The target was a DUF4252 domain-containing protein from unclassified Prevotellaceae.

Target sequence (residues written without a prefix): MKRLVILLAFTACQLFAMAQKELHIGPLFEGKIVPHDQMVETRVRGRSLSKYGLTYFHSLRFEPSGKEEKTLKKLLKEDMAERASQEYKCYIDDEKDLYQVFMQLPAVNGKNRMLCYKQHYDRVLVIYMEGPGASFNTLEKMSNK

Starting antibody Fv (heavy chain H:, light chain L:, each numbered sequentially): VH: EVQLVESGGGLIQPGGSLRLSCAASGLTLSEYTMSWVRQAPGKGLEWVSVINKSGKTLYADSVKGRFTISRDNSKNTLYLQMNSLRAEDTAVYYCARTQIIDPSWGQGTLVTVSS VL: DIQMTQSPSSLSASVGDRVTITCQASQDINQFLNWYQQKPGKAPKLLIYDASHLQTGVPSRFSGSGSGTDFTFTISSLQPEDIATYYCQQRYTRPLTFGQGTRLEIK

Predicted complex (target, then binder):
Amino acid sequence: MKRLVILLAFTACQLFAMAQKELHIGPLFEGKIVPHDQMVETRVRGRSLSKYGLTYFHSLRFEPSGKEEKTLKKLLKEDMAERASQEYKCYIDDEKDLYQVFMQLPAVNGKNRMLCYKQHYDRVLVIYMEGPGASFNTLEKMSNK
Amino acid sequence: EVQLVESGGGLIQPGGSLRLSCAASGLTLSEYTMSWVRQAPGKGLEWVSVINKSGKTLYADSVKGRFTISRDNSKNTLYLQMNSLRAEDTAVYYCARTQIIDPSWGQGTLVTVSS
Amino acid sequence: DIQMTQSPSSLSASVGDRVTITCQASQDINQFLNWYQQKPGKAPKLLIYDASHLQTGVPSRFSGSGSGTDFTFTISSLQPEDIATYYCQQRYTRPLTFGQGTRLEIK
């Protein structure tokens, strides 16, 4: 009983660590593609997210070098290639200089898990989020904030 | 350490031409969007031109058709070719990487256009 | 192009005063507004990025706030070394345009 309670206390960290291993782009969250000091990182959890159906939200904002950008897009393409067509959406608008990838990860313990990569000009936003209400609609809404 | 060093400024008569150079160290210019920004004496900062990572360029209306931004990746140097110079082009010209959280600016080079 | 309008154009204040400068964008730029300080003969120095984030090494008396079209830059207690011209700059879309500047002097 006590071991089960302790394991449940680390569930959010465990789900995020699983997402990092599932994805080729996962090392980005460890500062292994873009250094941490070049990124603005936001982590939110708790009751402020409940109105969105979320339990955890983690974003990274940065402006990658040309080399870093090529690496990220290559890894995103590998991640999309490993998914069924309904498990991701990719939007490219060359006139607006906009590139967006939205991916669904397997749900764990009734929590949906979502990842977004959005680039507008040089500016990149990456979002990982989880919760019973996490969906493409929720993810698209959060990516526009 | 990122350093941007402008050169090529000087005194020139109206209608003349100058080429400004910006030598970069501590970064590879082709990896970033780079800009020229100018400041007339006693005036504010004015955006002049930008070249993005893919080589696409954009110019302020006041310099279109007269100025050309370019870079030489083998020399890691950014250029601003300025033709048909006018008195209104008199300014300190800065080379800058400003589309990033931690921007870099050169020290500036003065261009004076006067009879 | 996004037009950036600063207020006031110039301002005099005493050491220790709270100084406020505003910047208005001609369209929604989200949070993507920077504040620069420029001293005579020097290149601009970034103080605040993306509306409210203090750049490394910048004193805590400097702050910024706002989103959308209306932004505020504040010096909580003016110091003699803060004599400079201050510029806002939007980095939302190209070209990255500047406000016309605010010249700050000590009385």

Every structure and effect described here was predicted by computer, and none was measured.

## Round 1: CDR-L1 and CDR-L3

With L:p.Asn30Arg and L:p.Thr93Asp, the design ranked higher than the start. L:Asn30 had only grazed Asn144 and Lys145 at the target's C-terminus. The longer arginine hydrogen-bonded to their backbones and packed against Asn144, which probably outweighed its closeness to the positive Arg61 and Lys118. L:Asp93 kept threonine's hydrogen bond to Tyr121 but lost the packing. Both substitutions were carried forward.

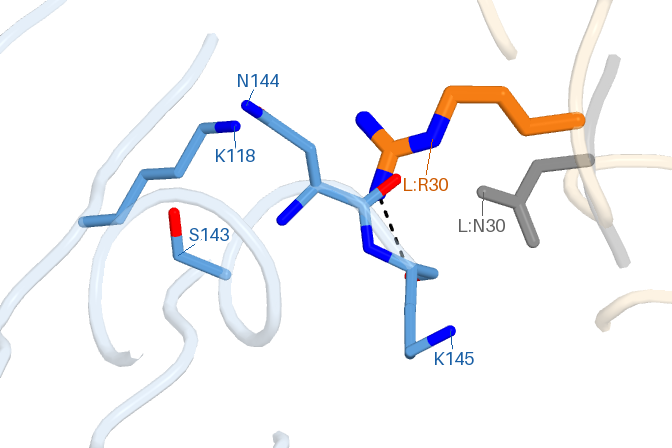
L:p.Asn30Arg beside Lys118, Asn144 and Lys145, with the old side chain gray, the new one orange and target residues blue. These views use one predicted model apiece and draw its polar contacts as dashes; a bond that most other predictions lack is treated as absent in the text.

## Round 2: Both chains

H:p.Thr33Ile, H:p.Asn52Ala, L:p.Phe32Tyr and L:p.Tyr92Gln together lowered predicted affinity. H:Thr33 had hydrogen-bonded to Asp122, whereas isoleucine, lacking a hydroxyl, could only rest against it. L:Arg94 also lost its salt bridge to Asp122, so poorer pairing of that carboxylate was a plausible cause. H:Ala52 gave up a faint contact with Asp97, and both new light-chain residues preserved their contacts with Arg123.

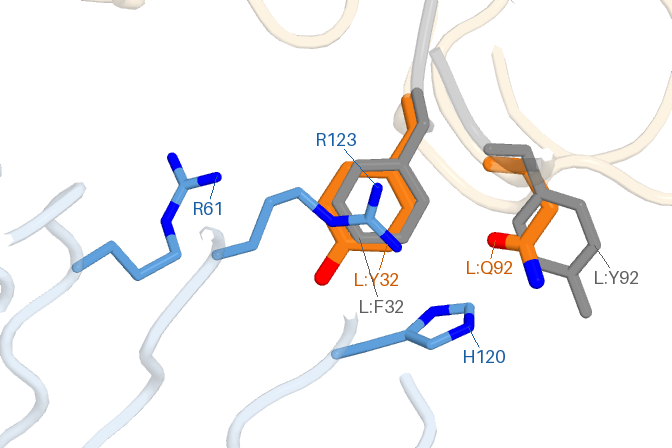
L:p.Tyr92Gln and L:p.Phe32Tyr with Arg61, His120 and Arg123.

## Round 3: CDR-L1 and CDR-L3

The pair L:p.Arg30Gly and L:p.Tyr92Lys ranked below the best design so far. Glycine had no side chain to reach Asn144 and Lys145, and the hydrogen bond from L:Asp93 to Tyr121 also disappeared. L:Lys92 retained the main-chain hydrogen bond to Arg123, leaving the loss at L:30 the more apparent explanation.

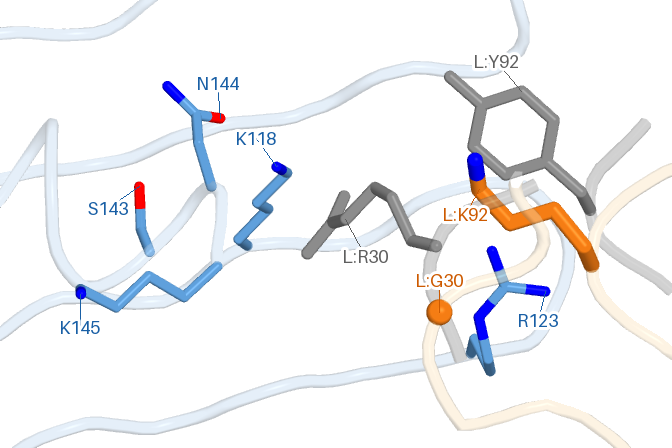
L:p.Arg30Gly and L:p.Tyr92Lys with Arg123, Asn144 and Lys145.

## Round 4: CDR-H1 and both CDR3 loops

After H:p.Tyr32Ala, H:p.Ile100Phe, L:p.Arg91Asp and L:p.Arg94Ser, predicted affinity fell sharply. The complex could not be modelled reliably, so only the old contacts offered clues. H:Tyr32 had lain against Ser65 and H:Ile100 against Glu63, while L:Arg91 and L:Arg94 had formed salt bridges with Glu63 and Asp122. Putting an acid where Glu63 had found a positive partner may have been especially costly.

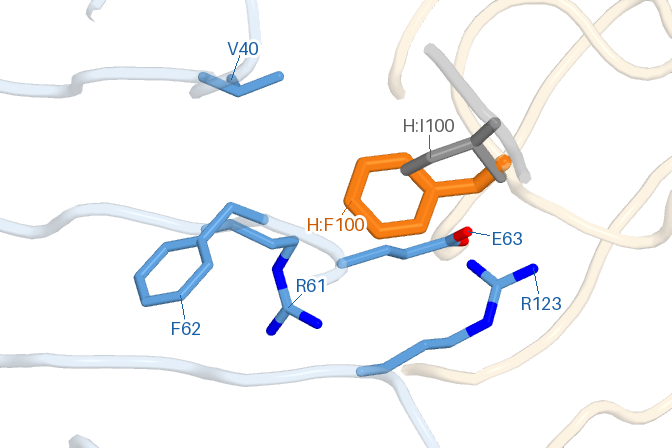
H:p.Ile100Phe with Val40, Phe62 and Glu63.

## Round 5: CDR-H3 and the light chain

A variant carrying H:p.Ile101Leu, H:p.Asp102Glu, L:p.Phe32Ser and L:p.Arg94Val ranked far lower. The heavy-chain changes looked mild: leucine packed against Gln38 and Met39 as isoleucine had, and neither acid at H:102 held a contact. The likelier costs were serine giving up the ring that had lain against Arg123, and valine, which still touched Tyr121, losing the salt bridge to Asp122.

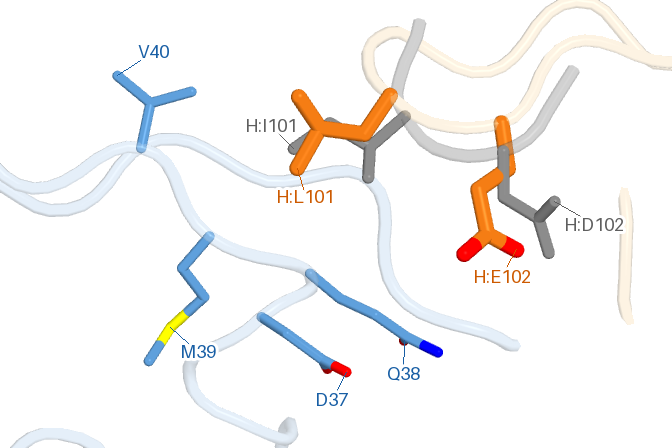
H:p.Ile101Leu and H:p.Asp102Glu with Gln38, Met39 and Val40.

## Round 6: CDR-H3 and CDR-L1

Combining H:p.Ile100Leu, H:p.Pro103Ser, L:p.Arg30Ile and L:p.Gln31Phe brought a large fall in predicted affinity. No dependable binding geometry emerged. Isoleucine at L:30 could not have supplied arginine's side-chain hydrogen bonds to the C-terminus, and H:Pro103, though it had no stable target contact, may have shaped CDR-H3. The effects of changing H:Ile100 against Glu63 and L:Gln31 near Arg61 could not be separated from these.

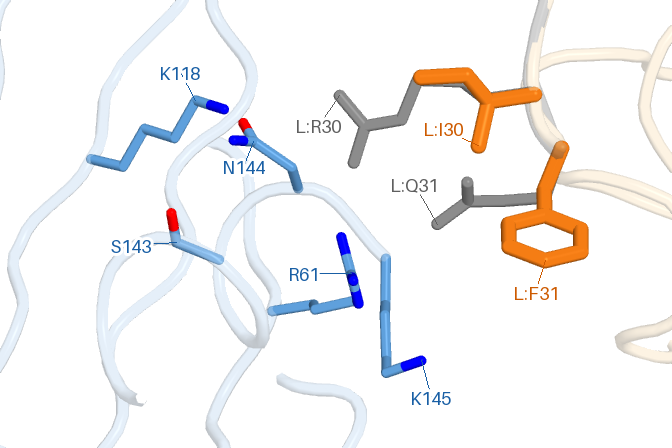
L:p.Arg30Ile and L:p.Gln31Phe laid onto the earlier design's pose, with Arg61, Asn144 and Lys145.

## Round 7: CDR-H2 and the light chain

H:p.Lys56Leu, L:p.Phe32His, L:p.Asp93Tyr and L:p.Arg94Gly sent the design far down the ranking. Its placement on the target was uncertain. The substitutions removed the positive partners of Asp97 (H:Lys56) and Asp122 (L:Arg94), and altered the residues that had met Arg123 (L:Phe32) and Tyr121 (L:Asp93). Any of these could have contributed.

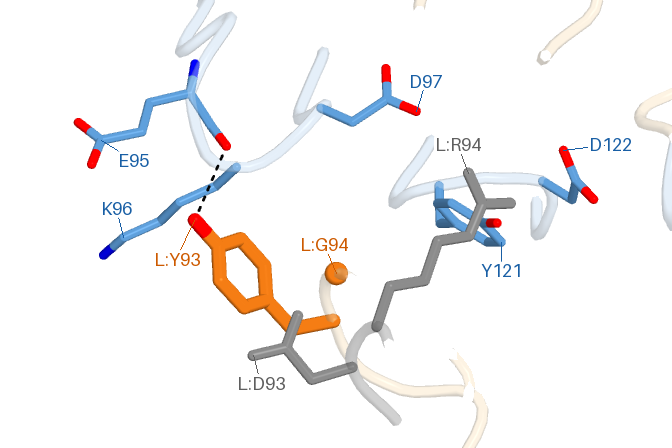
L:p.Arg94Gly and L:p.Asp93Tyr with Asp97, Tyr121 and Asp122.

## Round 8: Both CDR3 loops

With H:p.Ile100Leu, H:p.Ile101Lys, L:p.Tyr92Asp and L:p.Leu96Tyr, predicted affinity rose. Where H:Ile101 had only packed, lysine hydrogen-bonded to the backbones of Asp37 and Met39 while still lying against Gln38. L:Asp92 added a salt bridge to Arg123, L:Tyr96 just reached Tyr121, and the unchanged L:Asp50 paired with Arg61. These additions may have shared the credit.

H:Leu100 reproduced isoleucine's contacts with Glu63, suggesting that it had not caused the fall in round 6 by itself. This variant became the best design so far.

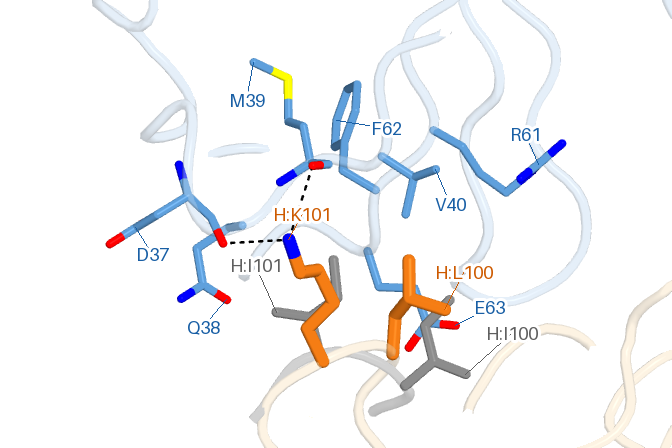
H:p.Ile101Lys and H:p.Ile100Leu with Asp37, Gln38, Met39 and Glu63.

## Round 9: CDR-L2 and CDR-L3

L:p.His53Gly and L:p.Asp93Thr left the ranking about level. Glycine gave up histidine's packing against Val40, threonine only brushed Tyr121, and the salt bridge from L:Asp92 to Arg123 vanished. Either these contacts mattered little or a new main-chain hydrogen bond from L:Arg94 to Tyr121 compensated. Neither substitution was kept.

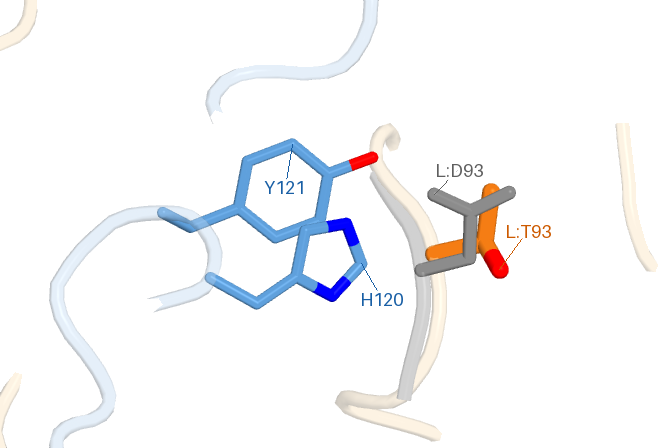
L:p.Asp93Thr beside His120 and Tyr121.

## Round 10: CDR-H3 and CDR-L1

For H:p.Lys101Asn with L:p.Arg30His, predicted affinity held steady. The shorter asparagine still bonded to the Asp37 backbone, though it lost Gln38 and Met39. L:His30 only skimmed the C-terminus but avoided arginine's like-charge approach to Lys118 and Arg123, so losses and relief may have balanced. The pair was not retained.

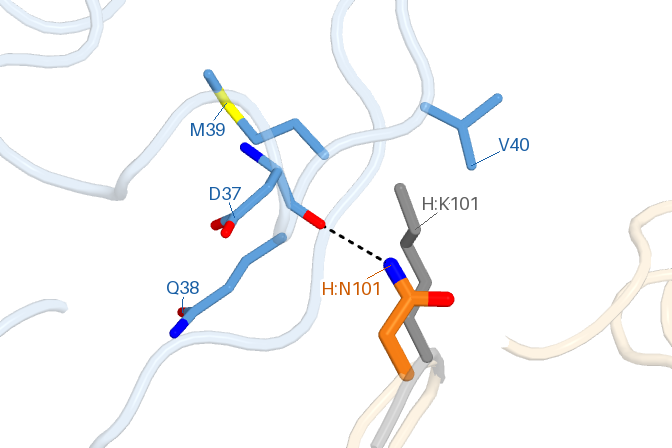
H:p.Lys101Asn with Asp37, Gln38 and Met39.

## Round 11: CDR-H1 and both CDR3 loops

The set H:p.Tyr32Gln, H:p.Thr98Lys, H:p.Leu100Trp and L:p.Asp92Leu ranked about the same and was set aside. Tryptophan spread across Val40, Phe62 and Glu63, showing room for a large ring, but lost the main-chain hydrogen bond to Glu63. Its wider packing may have offset a looser contact with Ser65 at H:32 and the loss of the Arg123 salt bridge at L:92. H:Lys98, like threonine, hardly reached Glu63.

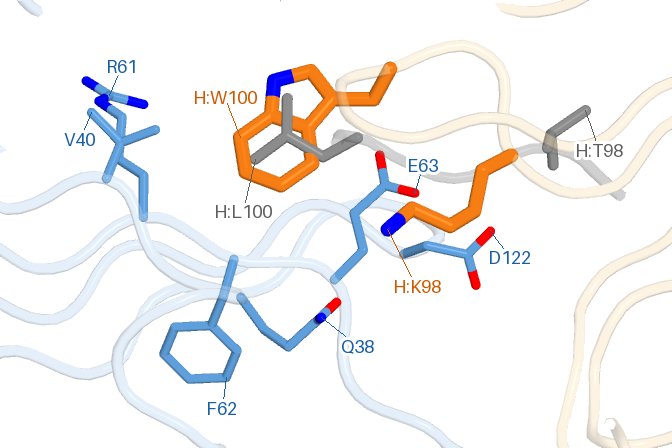
H:p.Leu100Trp and H:p.Thr98Lys with Val40, Phe62 and Glu63.

## Round 12: CDR-L3

L:p.Asp93Glu plus L:p.Arg94Ser made no clear difference to predicted affinity, and neither was adopted. Glutamate lost the hydrogen bond to Tyr121, while serine kept the packing there but could not form a salt bridge with Asp122. That bridge thus seemed dispensable in this design, perhaps because H:Thr33 and H:Lys53 also served Asp122. Its loss alone probably did not explain the earlier falls.

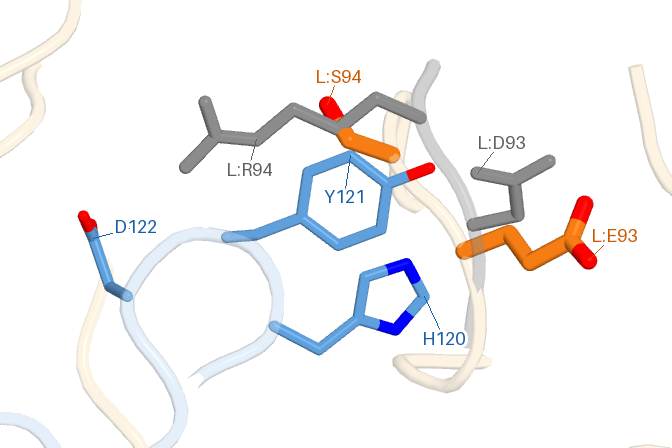
L:p.Arg94Ser and L:p.Asp93Glu with His120, Tyr121 and Asp122.

## Round 13: CDR-H2 and both CDR3 loops

With H:p.Lys56Arg, H:p.Thr98Ile, H:p.Gln99Asn and L:p.Arg91Lys, the rank was essentially unchanged. Both exchanges of basic residues preserved their salt bridges, H:56 to Asp97 and L:91 to Glu63, suggesting that charge mattered more than exact shape. H:Arg56 also bonded to the Asp94 backbone, while H:98 and H:99 stayed at the fringe of Glu63. The best design so far stood.

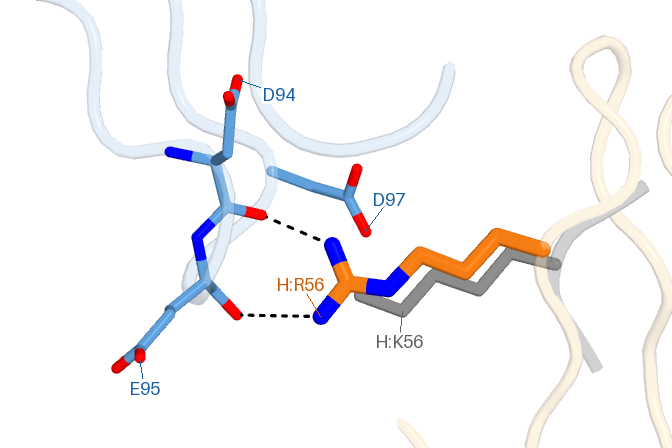
H:p.Lys56Arg with Asp94, Glu95 and Asp97.

## Round 14: CDR-H2 and the light chain

Introducing H:p.Lys53Gly, L:p.Arg30Leu, L:p.Phe32Leu and L:p.Arg91Val made predicted affinity fall steeply. The modelled complex was too uncertain to show new contacts. H:Lys53 had bridged Glu69 and Asp122 and bonded to the Pro64 backbone, and L:Arg91 had paired with Glu63. Stripping those charges probably hurt, although the lost ring of L:Phe32 against Arg61 and Arg123, or the change at L:30, may also have counted.

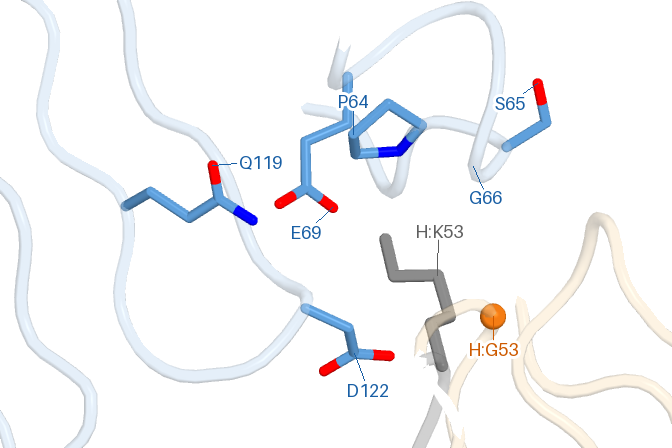
H:p.Lys53Gly with Pro64, Glu69 and Asp122.

## Round 15: CDR-H2 and the light chain

H:p.Asn52Asp, L:p.Gln31Phe, L:p.His53Lys and L:p.Asp92Lys jointly ranked higher. Phenylalanine packed against Arg61, which glutamine had only grazed. Elsewhere, L:Tyr96 settled against Tyr121, L:Arg94 gained a main-chain hydrogen bond to it, and L:Arg30 bonded to the Lys145 backbone, clear of Lys118 and Arg123.

Charge pairing did not explain the gain. H:Asp52 sat near Asp97, L:Lys53 approached Arg61 while keeping the contact with Val40, and L:Lys92 gave up the Arg123 salt bridge. The added packing and hydrogen bonds may have outweighed these costs. All four substitutions were carried forward.

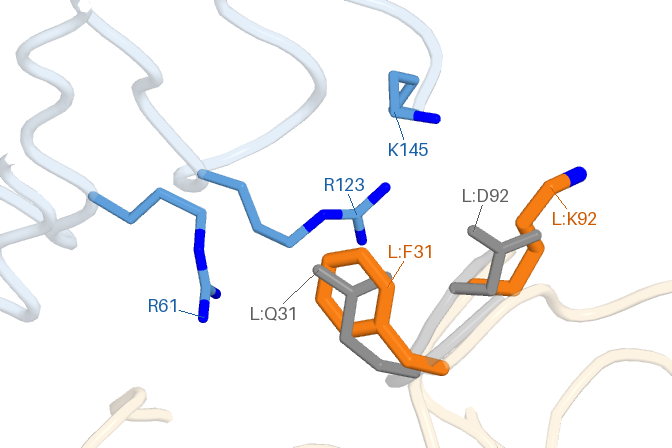
L:p.Asp92Lys and L:p.Gln31Phe with Arg61, Arg123 and Lys145.

## Round 16: CDR-H1 and CDR-L3

Together, H:p.Tyr32His, L:p.Asp93Ala, L:p.Arg94Tyr and L:p.Tyr96Thr ranked much lower. The small L:Thr96 no longer reached Tyr121. L:Tyr94 still packed there but lost its main-chain hydrogen bond, and it met Asp122 with a neutral hydrogen bond in place of the salt bridge. H:His32 loosened the contact with Ser65, and L:93 remained marginal. A weaker overall hold on Tyr121 was a plausible cause.

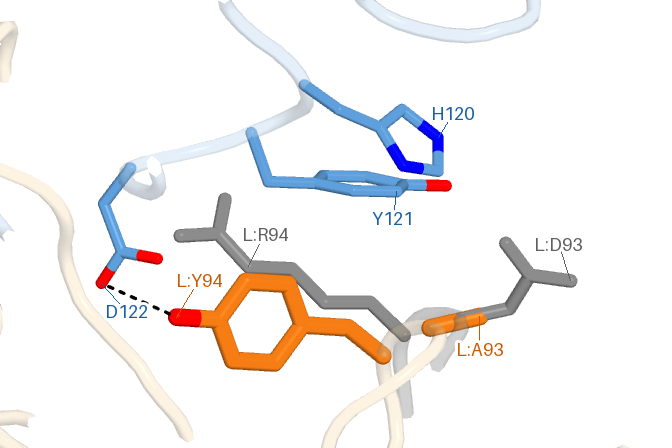
L:p.Arg94Tyr and L:p.Asp93Ala with His120, Tyr121 and Asp122.

## Round 17: The heavy chain and CDR-L1

Under H:p.Thr33Val, H:p.Lys53His, H:p.Thr98Asn and L:p.Arg30Gln, predicted affinity fell a long way. Valine lacked threonine's hydroxyl for Asp122. H:His53 touched Gly66 and hydrogen-bonded to Glu69, but lost lysine's salt bridges and its bond to Pro64. Asp122 was thereby deprived of its heavy-chain polar partners, a likely cost. L:Gln30 held Lys145 but not Asn144, H:98 stayed peripheral, and contacts with Tyr121 thinned.

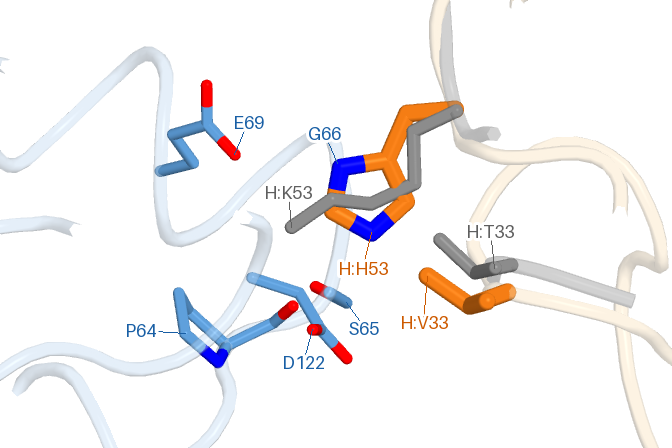
H:p.Lys53His and H:p.Thr33Val with Pro64, Gly66, Glu69 and Asp122.

## The resulting design

The round 15 design was the best overall and ranked far higher than the start, with a confidently predicted interface. It carried H:p.Asn52Asp, H:p.Ile100Leu, H:p.Ile101Lys, L:p.Asn30Arg, L:p.Gln31Phe, L:p.His53Lys, L:p.Tyr92Lys, L:p.Thr93Asp and L:p.Leu96Tyr.

Its sequence: VH: EVQLVESGGGLIQPGGSLRLSCAASGLTLSEYTMSWVRQAPGKGLEWVSVIDKSGKTLYADSVKGRFTISRDNSKNTLYLQMNSLRAEDTAVYYCARTQLKDPSWGQGTLVTVSS VL: DIQMTQSPSSLSASVGDRVTITCQASQDIRFFLNWYQQKPGKAPKLLIYDASKLQTGVPSRFSGSGSGTDFTFTISSLQPEDIATYYCQQRKDRPYTFGQGTRLEIK

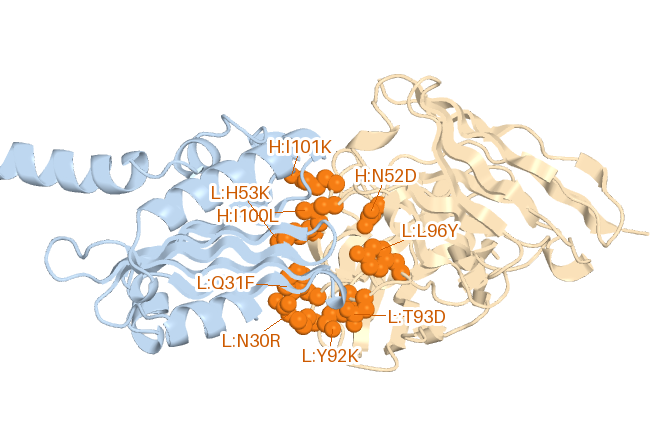
The whole final complex, with the target pale blue, the binder pale orange and side chains that differ from the start as orange spheres.

## What the predictions favored

No substitution was tested alone, so these preferences were inferred from combinations. The predictions favored positive side chains facing the target's acids: lysine at H:53 for Glu69 and Asp122, and lysine or arginine at L:91 for Glu63 and at H:56 for Asp97. They also favored a hydroxyl at H:33 for Asp122. Arginine at L:94 engaged Tyr121 and Asp122, although serine was tolerated once.

Aromatic rings suited L:31 against Arg61, L:32 against Arg123 and L:96 against Tyr121. Exposed target backbone was met by hydrogen-bond donors, with lysine or asparagine at H:101 near Asp37 and arginine at L:30 near the C-terminus, where histidine was also tolerated. H:Glu31 held Gly66 and Lys67 but was never varied. L:92 bonded to Arg123 through its main chain and accepted varied side chains, while H:100 accommodated isoleucine, leucine or tryptophan.

The predictions argued against removing the positive charge at H:53, H:56 or L:91, making H:33 hydrophobic, replacing L:Phe32, or putting glycine or an aliphatic residue at L:30. Every variant with such a change ranked lower.